Designing a minibinder against Ribonuclease Z

The target is Ribonuclease Z from Capnocytophaga.

Target sequence: MSTKIITIKKSELSDFVNTFKDKEELKSTHIILDLSEIKDLETKDLIPFVEISKYHTKKNKKSLVIVSEEITYGNIPNEINLTPTIQEAKDVIEIEDIQRDLGF

Starting binder: NRRRLLELLDQADDAPEGYRRAVNLVKRAVKKPNPEPGFIKQMFRKIEGANEEYDELQKEIAEVIERIAAGEDSQ

Predicted structure:
Amino acid sequence: MSTKIITIKKSELSDFVNTFKDKEELKSTHIILDLSEIKDLETKDLIPFVEISKYHTKKNKKSLVIVSEEITYGNIPNEINLTPTIQEAKDVIEIEDIQRDLGF
Amino acid sequence: NRRRLLELLDQADDAPEGYRRAVNLVKRAVKKPNPEPGFIKQMFRKIEGANEEYDELQKEIAEVIERIAAGEDSQ
Repeated sequence: MSTKIITIKKSELSDFVNTFKDKEELKSTHIILDLSEIKDLETKDLIPFVEISKYHTKKNKKSLVIVSEEITYGNIPNEINLTPTIQEAKDVIEIEDIQRDLGF
Repeated sequence: NRRRLLELLDQADDAPEGYRRAVNLVKRAVKKPNPEPGFIKQMFRKIEGANEEYDELQKEIAEVIERIAAGEDSQ
């Protein structure tokens, strides 16, 4: 089971979202998007990720998790997996894999 | 009905183990020195979803058993 850890700059977020579905190599892997270096990240920056998170989870049967300590959880859409560290991102992926293994 | 029941019971047999594994991951997050409550809530919300699916499985098992008891399936 493969997991890719991807680091991008704030200026690259829009392009990542807009091209996500075109990248065949990403469709078969869990994605940890490490945004921990972005210190001015806001909740509104994550809203565009809702669609690709749903797509990756529902269609590709894989997890997409965003790593950041800059965002408060109260305003995050339920479709977004947000974790403070990469290790917690791996834990979220494991929970989702358990659910997928049960056929739920 | 009989074959279907066995399939559902096999799925039900696996579900408690999956739930236990998921709870242990949440416990690990709670035990960290500075646990983030929002993150823990997010993890537990996923477990709540699995419990809802398990409840639906139990309802289906009950329905198949009732059909067998009513004689709707010869075997």

All structures and outcomes here are computed, and none has been tested by experiment.

What happens when binder Arg3 goes to Lys and Phe39 to Arg, in a starting design that cannot be reliably placed on the target? Predicted binding is weaker. The placement stays uncertain, so no contacts explain why, and the starting binder remains the parent sequence.

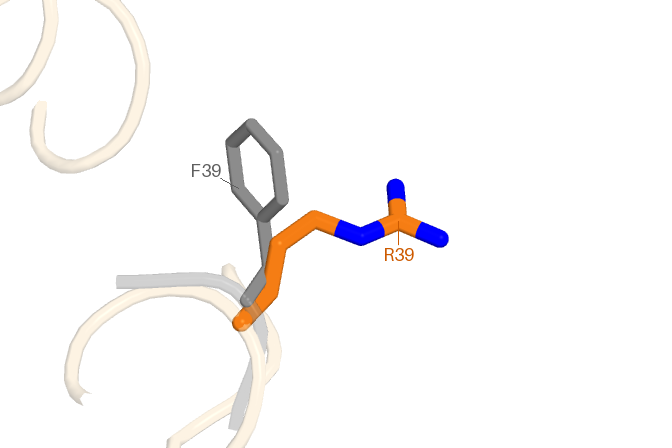
Phe39 to Arg, with the old binder overlaid on the new pose, the old side chain gray and the new one orange; target residues, blue in close-ups, are too distant to appear. Here and below, any dashes link polar atoms that lie close in one sampled model; the text follows the consensus of the predictions, so the two can differ.

What about Gly18 to Pro, in the second helix of this still unplaced binder? The design comes out far ahead in the prediction and becomes the parent sequence. Pro18 rests against target Ile98 and Leu102. Its ring probably supplies a compact nonpolar surface for these residues, and may also stiffen a backbone that glycine leaves flexible.

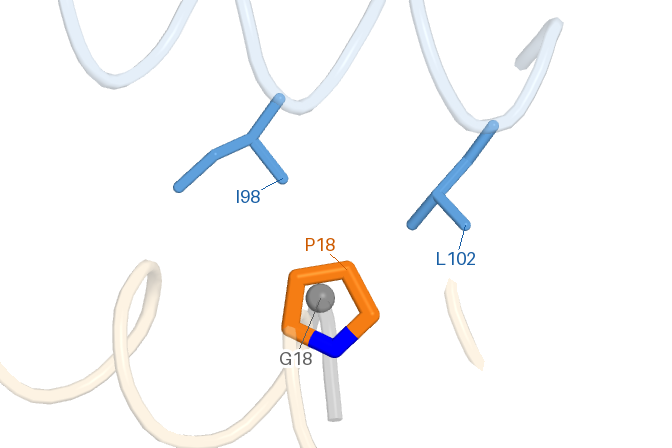
Gly18 to Pro, with target Ile98 and Leu102.

How does Phe39 to Asp fare in the binder's third helix, where the ring touches target Tyr73, Thr83, Pro84, Glu88 and Val92? The modelled interaction gets much weaker, so Phe39 stays. Asp39 keeps only the packing against Pro84, and binder Ala22 and Ile47 lose target Ile95. The new carboxylate lies near target Glu88, making charge repulsion a likely cause.

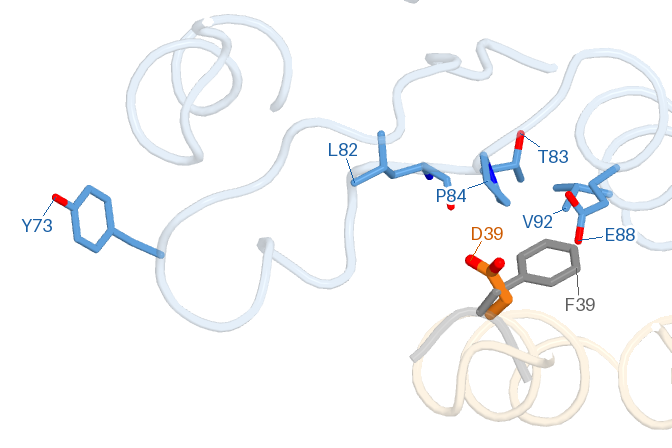
Phe39 to Asp, with target Tyr73, Pro84, Glu88 and Val92.

In the second helix, binder Leu25 lies against target Asp91, Glu94 and Ile95, while binder Arg28 forms a salt bridge with Asp91. What do Leu25 to Gln and Arg28 to Lys do together? The pair is computed to be unfavorable and is dropped. Lys28 keeps the bridge, and Gln25 hydrogen-bonds to Glu94 but leaves Asp91. Losing leucine's nonpolar surface may be the cost, though neither mutation is tested alone.

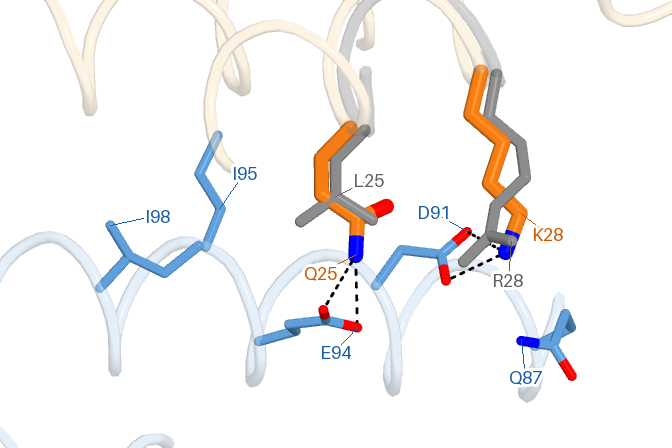
Leu25 to Gln and Arg28 to Lys, with target Asp91, Glu94 and Ile95.

Binder Arg21, also in the second helix, pairs with target Glu94 and touches Ile98, while the binder's loop residue Glu48 grazes target Phe104. What follows from Arg21 to Met with Glu48 to Ser? Predicted binding is much weaker, and neither is kept. Met21 touches both of arginine's partners without a salt bridge, Ser48 has no lasting contact, and binder Ala22 and Met43 lose target Ile95 and Val92, respectively. The missing charge pair is a plausible but unisolated cause.

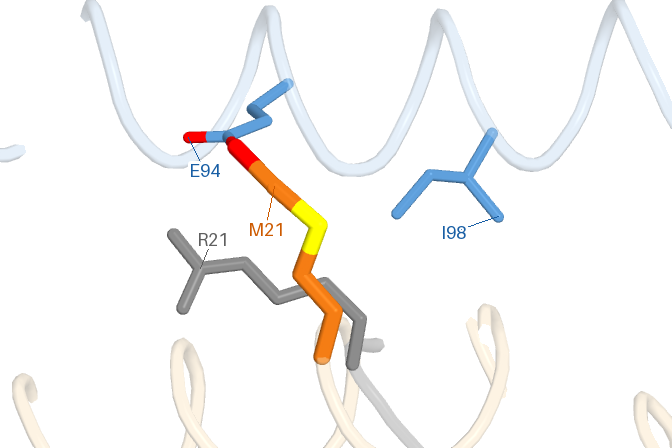
Arg21 to Met, with target Glu94 and Ile98.

What does Pro18 to Phe do where the binder meets target Ile98 and Leu102? It falls far behind in the prediction, and proline stays. Phe18 additionally reaches target Ile95 and Gln99, and binder Asp14 and Glu53 gain contacts, but binder Ala22 loses target Ile95 and Ile98, and Leu25 loses target Glu94. The large ring seems to shift the binder, so extra contacts need not mean a better fit.

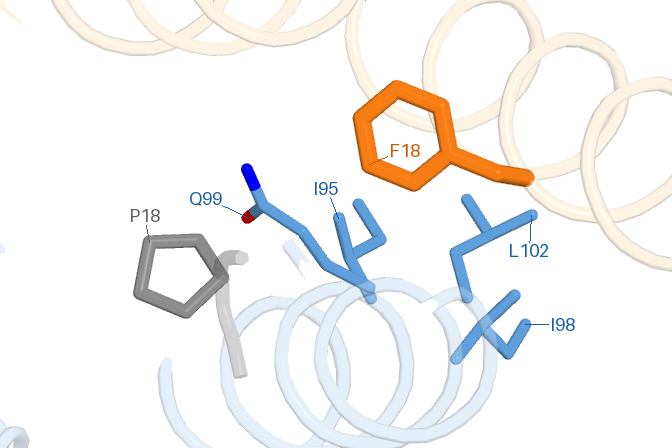
Pro18 to Phe, with the old binder overlaid on the new pose, beside target Ile95, Ile98, Gln99 and Leu102.

Does binder Phe39 to Tyr, adding a hydroxyl to the ring among target Tyr73, Pro84, Glu88 and Val92, change anything? It is predicted to be about neutral and is not adopted. Tyr39 hydrogen-bonds to the backbone of Glu88 but gives up Pro84 and Val92, changes that may roughly cancel.

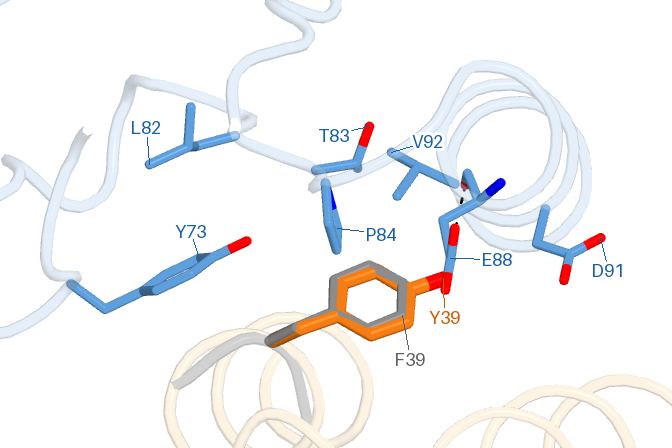
Phe39 to Tyr, with target Tyr73, Thr83 and Glu88.

Binder Lys46, in the third helix, forms a salt bridge with target Glu96, touches Ile95, and hydrogen-bonds to Asn81 and, through its own backbone, to Gln99. How does Lys46 to Tyr fare alongside Glu56 to Val, a fourth-helix position without stable target contact? The pair is predicted to be strongly deleterious and is discarded. Tyr46 gains target Val92 but loses the bridge and the Gln99 bond. Val56 stays out of contact, so suspicion falls on position 46.

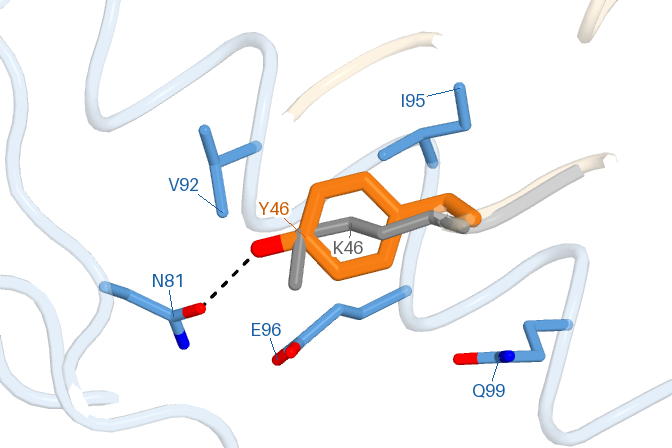
Lys46 to Tyr, with target Asn81, Val92, Glu96 and Gln99.

What if Lys46 to Tyr comes instead with Met43 to Leu, replacing a third-helix side chain that meets target Asp91, Val92 and Ile95? The modelled interaction again gets much weaker, leaving the parent sequence unchanged. Leu43 retains only Ile95, Tyr46 offers target Glu96 a hydrogen bond in place of the salt bridge, and binder Gln42 loses its bond to target Leu82. Either mutation could contribute.

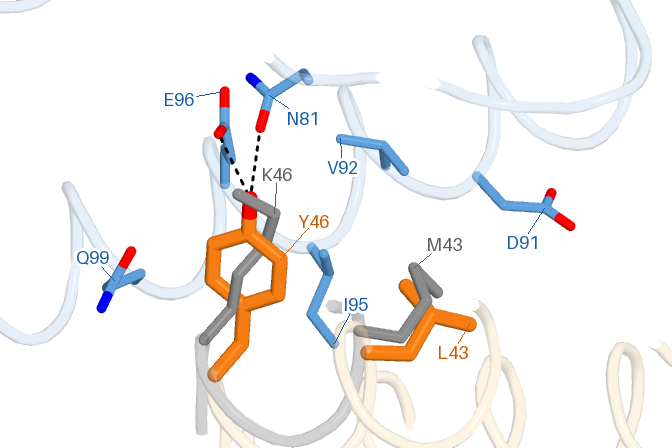
Lys46 to Tyr and Met43 to Leu, with target Asp91, Val92, Ile95 and Glu96.

Binder Gln42 lies against target Asn81 and hydrogen-bonds to the backbone of Leu82, in a strand. What comes of Gln42 to Arg with Phe39 to Trp, which enlarges the ring beside target Tyr73 and Val92? This design is computed to be highly unfavorable and is set aside. Trp39 loses Val92, and Arg42 leaves the strand to bond with the backbone of target Tyr73, Ile76 and Pro77. The lost strand bond, the bulkier ring or both may be responsible.

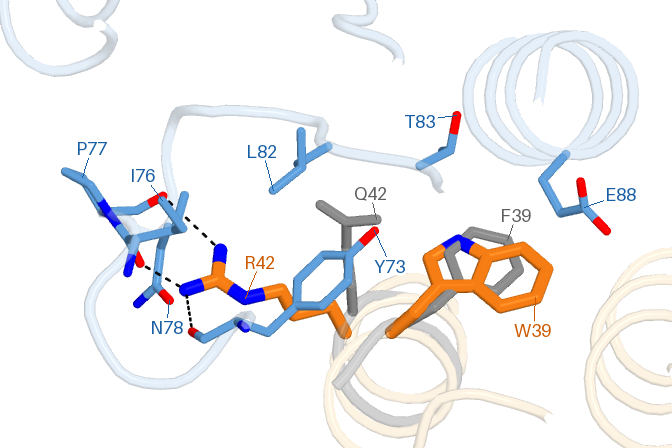
Phe39 to Trp and Gln42 to Arg, with target Tyr73, Ile76, Pro77 and Leu82.

What does binder Lys46 to Tyr do alone, at the salt bridge with target Glu96? Predicted binding is much weaker, so lysine stays. Tyr46 still bonds to target Asn81 and touches Ile95 and Glu96, but the bridge and the Gln99 bond are gone. This mutation suffices for a large loss, probably because a neutral ring cannot replace the positive charge.

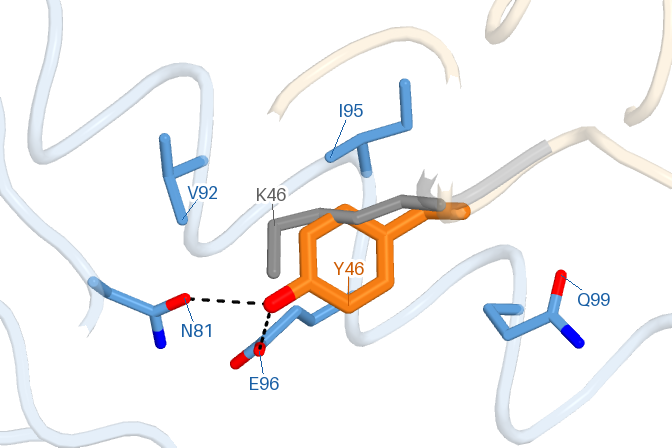
Lys46 to Tyr, with target Asn81, Ile95, Glu96 and Gln99.

How about binder Phe39 to Asn, a small amide where the ring spans target Tyr73, Thr83, Pro84, Glu88 and Val92? It comes out roughly level in the prediction and is not retained. Asn39 touches Tyr73 and Pro84 and hydrogen-bonds to Glu88. Binder Ala22 and Ile47 lose target Ile95 just as they do with the similarly sized Asp39, which suggests that aspartate's main problem is its charge.

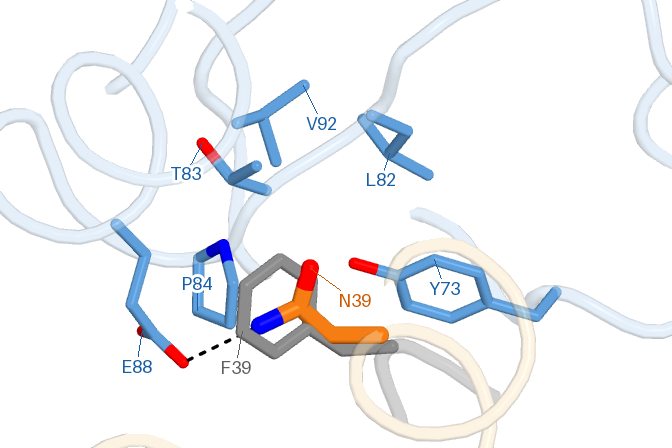
Phe39 to Asn, with target Tyr73, Pro84 and Glu88.

And Phe39 to Leu at that same site, with Glu7 to Arg in the binder's first helix, off the interface? Predicted binding is stronger, and both mutations enter the parent sequence. Leu39 keeps the ring's partners except target Val92, while Arg7 finds none. Binder Ala22 and Ile47 lose target Ile95, and Met43 loses target Asp91. Leucine may fit better, or arginine may suit the acidic target face from a distance, but the contacts do not explain the gain.

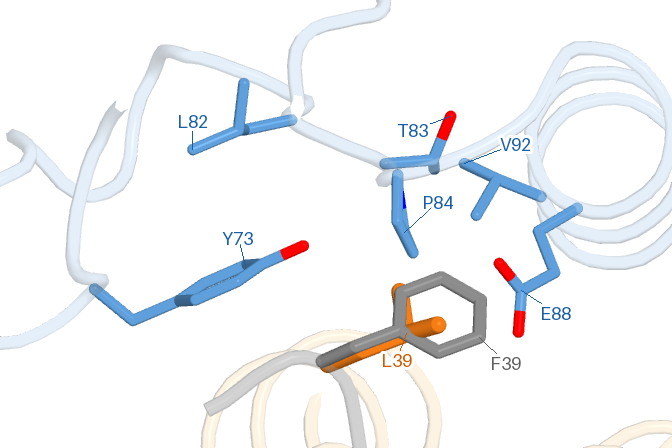
Phe39 to Leu, with target Tyr73, Thr83, Pro84 and Glu88.

What is the effect of Glu52 to Pro, at a binder loop position with no persistent target contact? The modelled interaction hardly changes, and Glu52 stays. Pro52 is also off the interface, which may be why it is tolerated, although binder Arg28 gains packing against target Asp91.

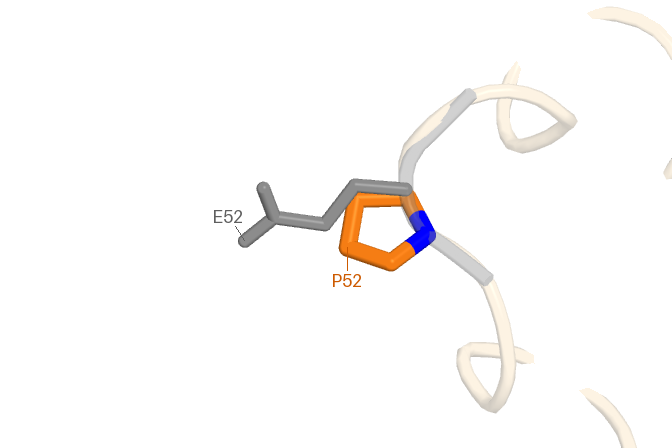
Glu52 to Pro, with no target residue near enough to show.

Binder Asn1 has no regular partner, while Lys32, in a binder loop, forms a salt bridge with target Glu88. What do Asn1 to Met and Lys32 to Arg bring? They are predicted to be essentially neutral and are not carried forward. Met1 remains free and Arg32 keeps the bridge, so either positive side chain appears to serve.

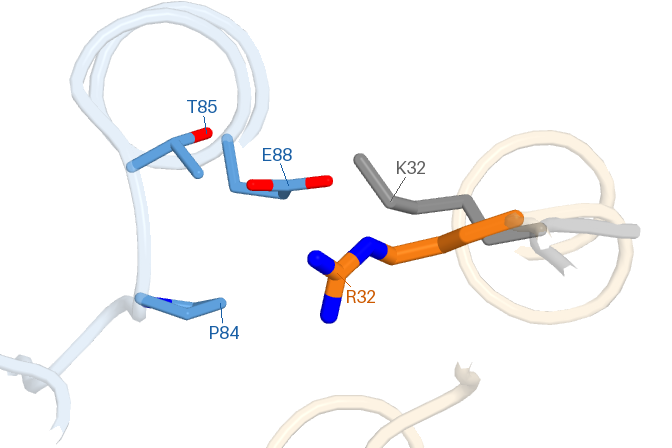
Lys32 to Arg, with target Pro84, Thr85 and Glu88.

What about Glu36 to Tyr, in a binder loop touching target Tyr73, together with Gln42 to Tyr at the bond to target Leu82? The design lands far behind in the prediction and is dropped. Tyr36 adds target Pro84 as binder Leu39 loses it, and Tyr42 trades Leu82 for bonds to target Asn81 and Glu96. Binder Arg45 and Lys46 lose their bonds to target Asn78 and Asn81, respectively. The rings may displace useful neighbors, though their effects cannot be separated.

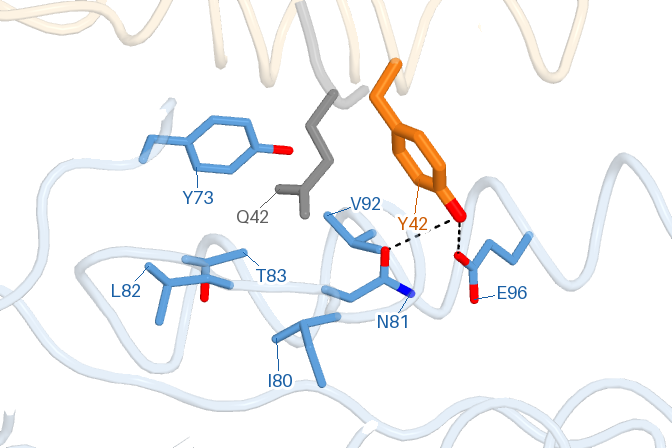
Gln42 to Tyr, with target Asn81, Leu82 and Glu96.

Binder Ala22, in the second helix, sits against target Ile98, and binder Glu48 only brushes target Phe104. How do Ala22 to Met and Glu48 to Gln fare? They are computed to be very unfavorable, and the parent sequence stands. Met22 touches target Ile98 and Gln99, Gln48 has no stable contact, and binder Lys46 gains target Val92. Methionine might crowd the facing helices, but the contacts give no clear explanation.

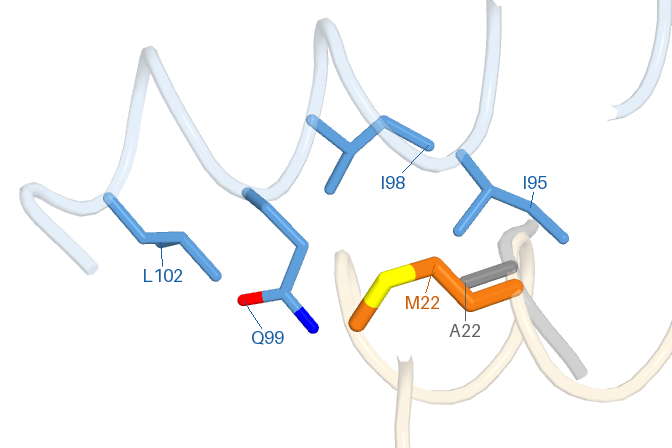
Ala22 to Met, with target Ile95, Ile98, Gln99 and Leu102.

The best design overall carries Glu7 to Arg, Gly18 to Pro and Phe39 to Leu. It comes out far ahead of the start in the prediction, with a confidently modelled interface.

Final binder: NRRRLLRLLDQADDAPEPYRRAVNLVKRAVKKPNPEPGLIKQMFRKIEGANEEYDELQKEIAEVIERIAAGEDSQ

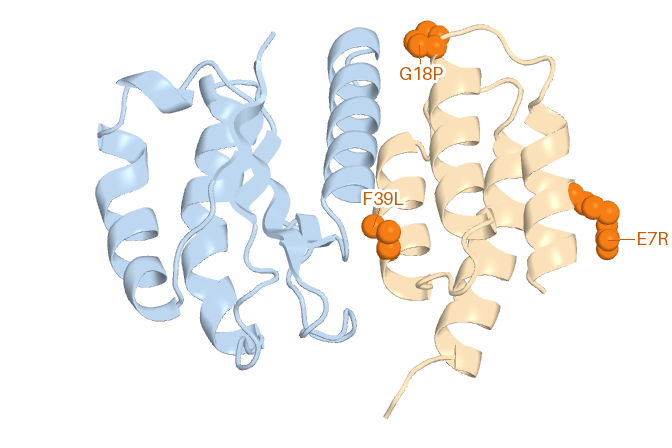
The final complex, with the target pale blue, the binder pale orange and side chains that differ from the start as orange spheres.

The predictions favor a binder whose second and third helices cover the target helix bearing Ile95, Ile98 and Leu102 with nonpolar side chains: Pro18, Ala22, Leu25 and Met43. Proline at 18 does far better than glycine or phenylalanine. Around this patch, binder Arg21, Arg28, Lys or Arg at 32, and Lys46 meet target Glu94, Asp91, Glu88 and Glu96, respectively. Binder Gln42 bonds to the target strand, and position 39 accepts Phe, Tyr or Asn, with Leu in the best design.

The predictions argue against a negative charge at binder position 39, a large ring at 18 and tyrosine at 46. Less certainly, because these mutations come only in pairs, they also disfavor enlarging Ala22 or Gln42, making Leu25 polar, and replacing Arg21 or Glu48.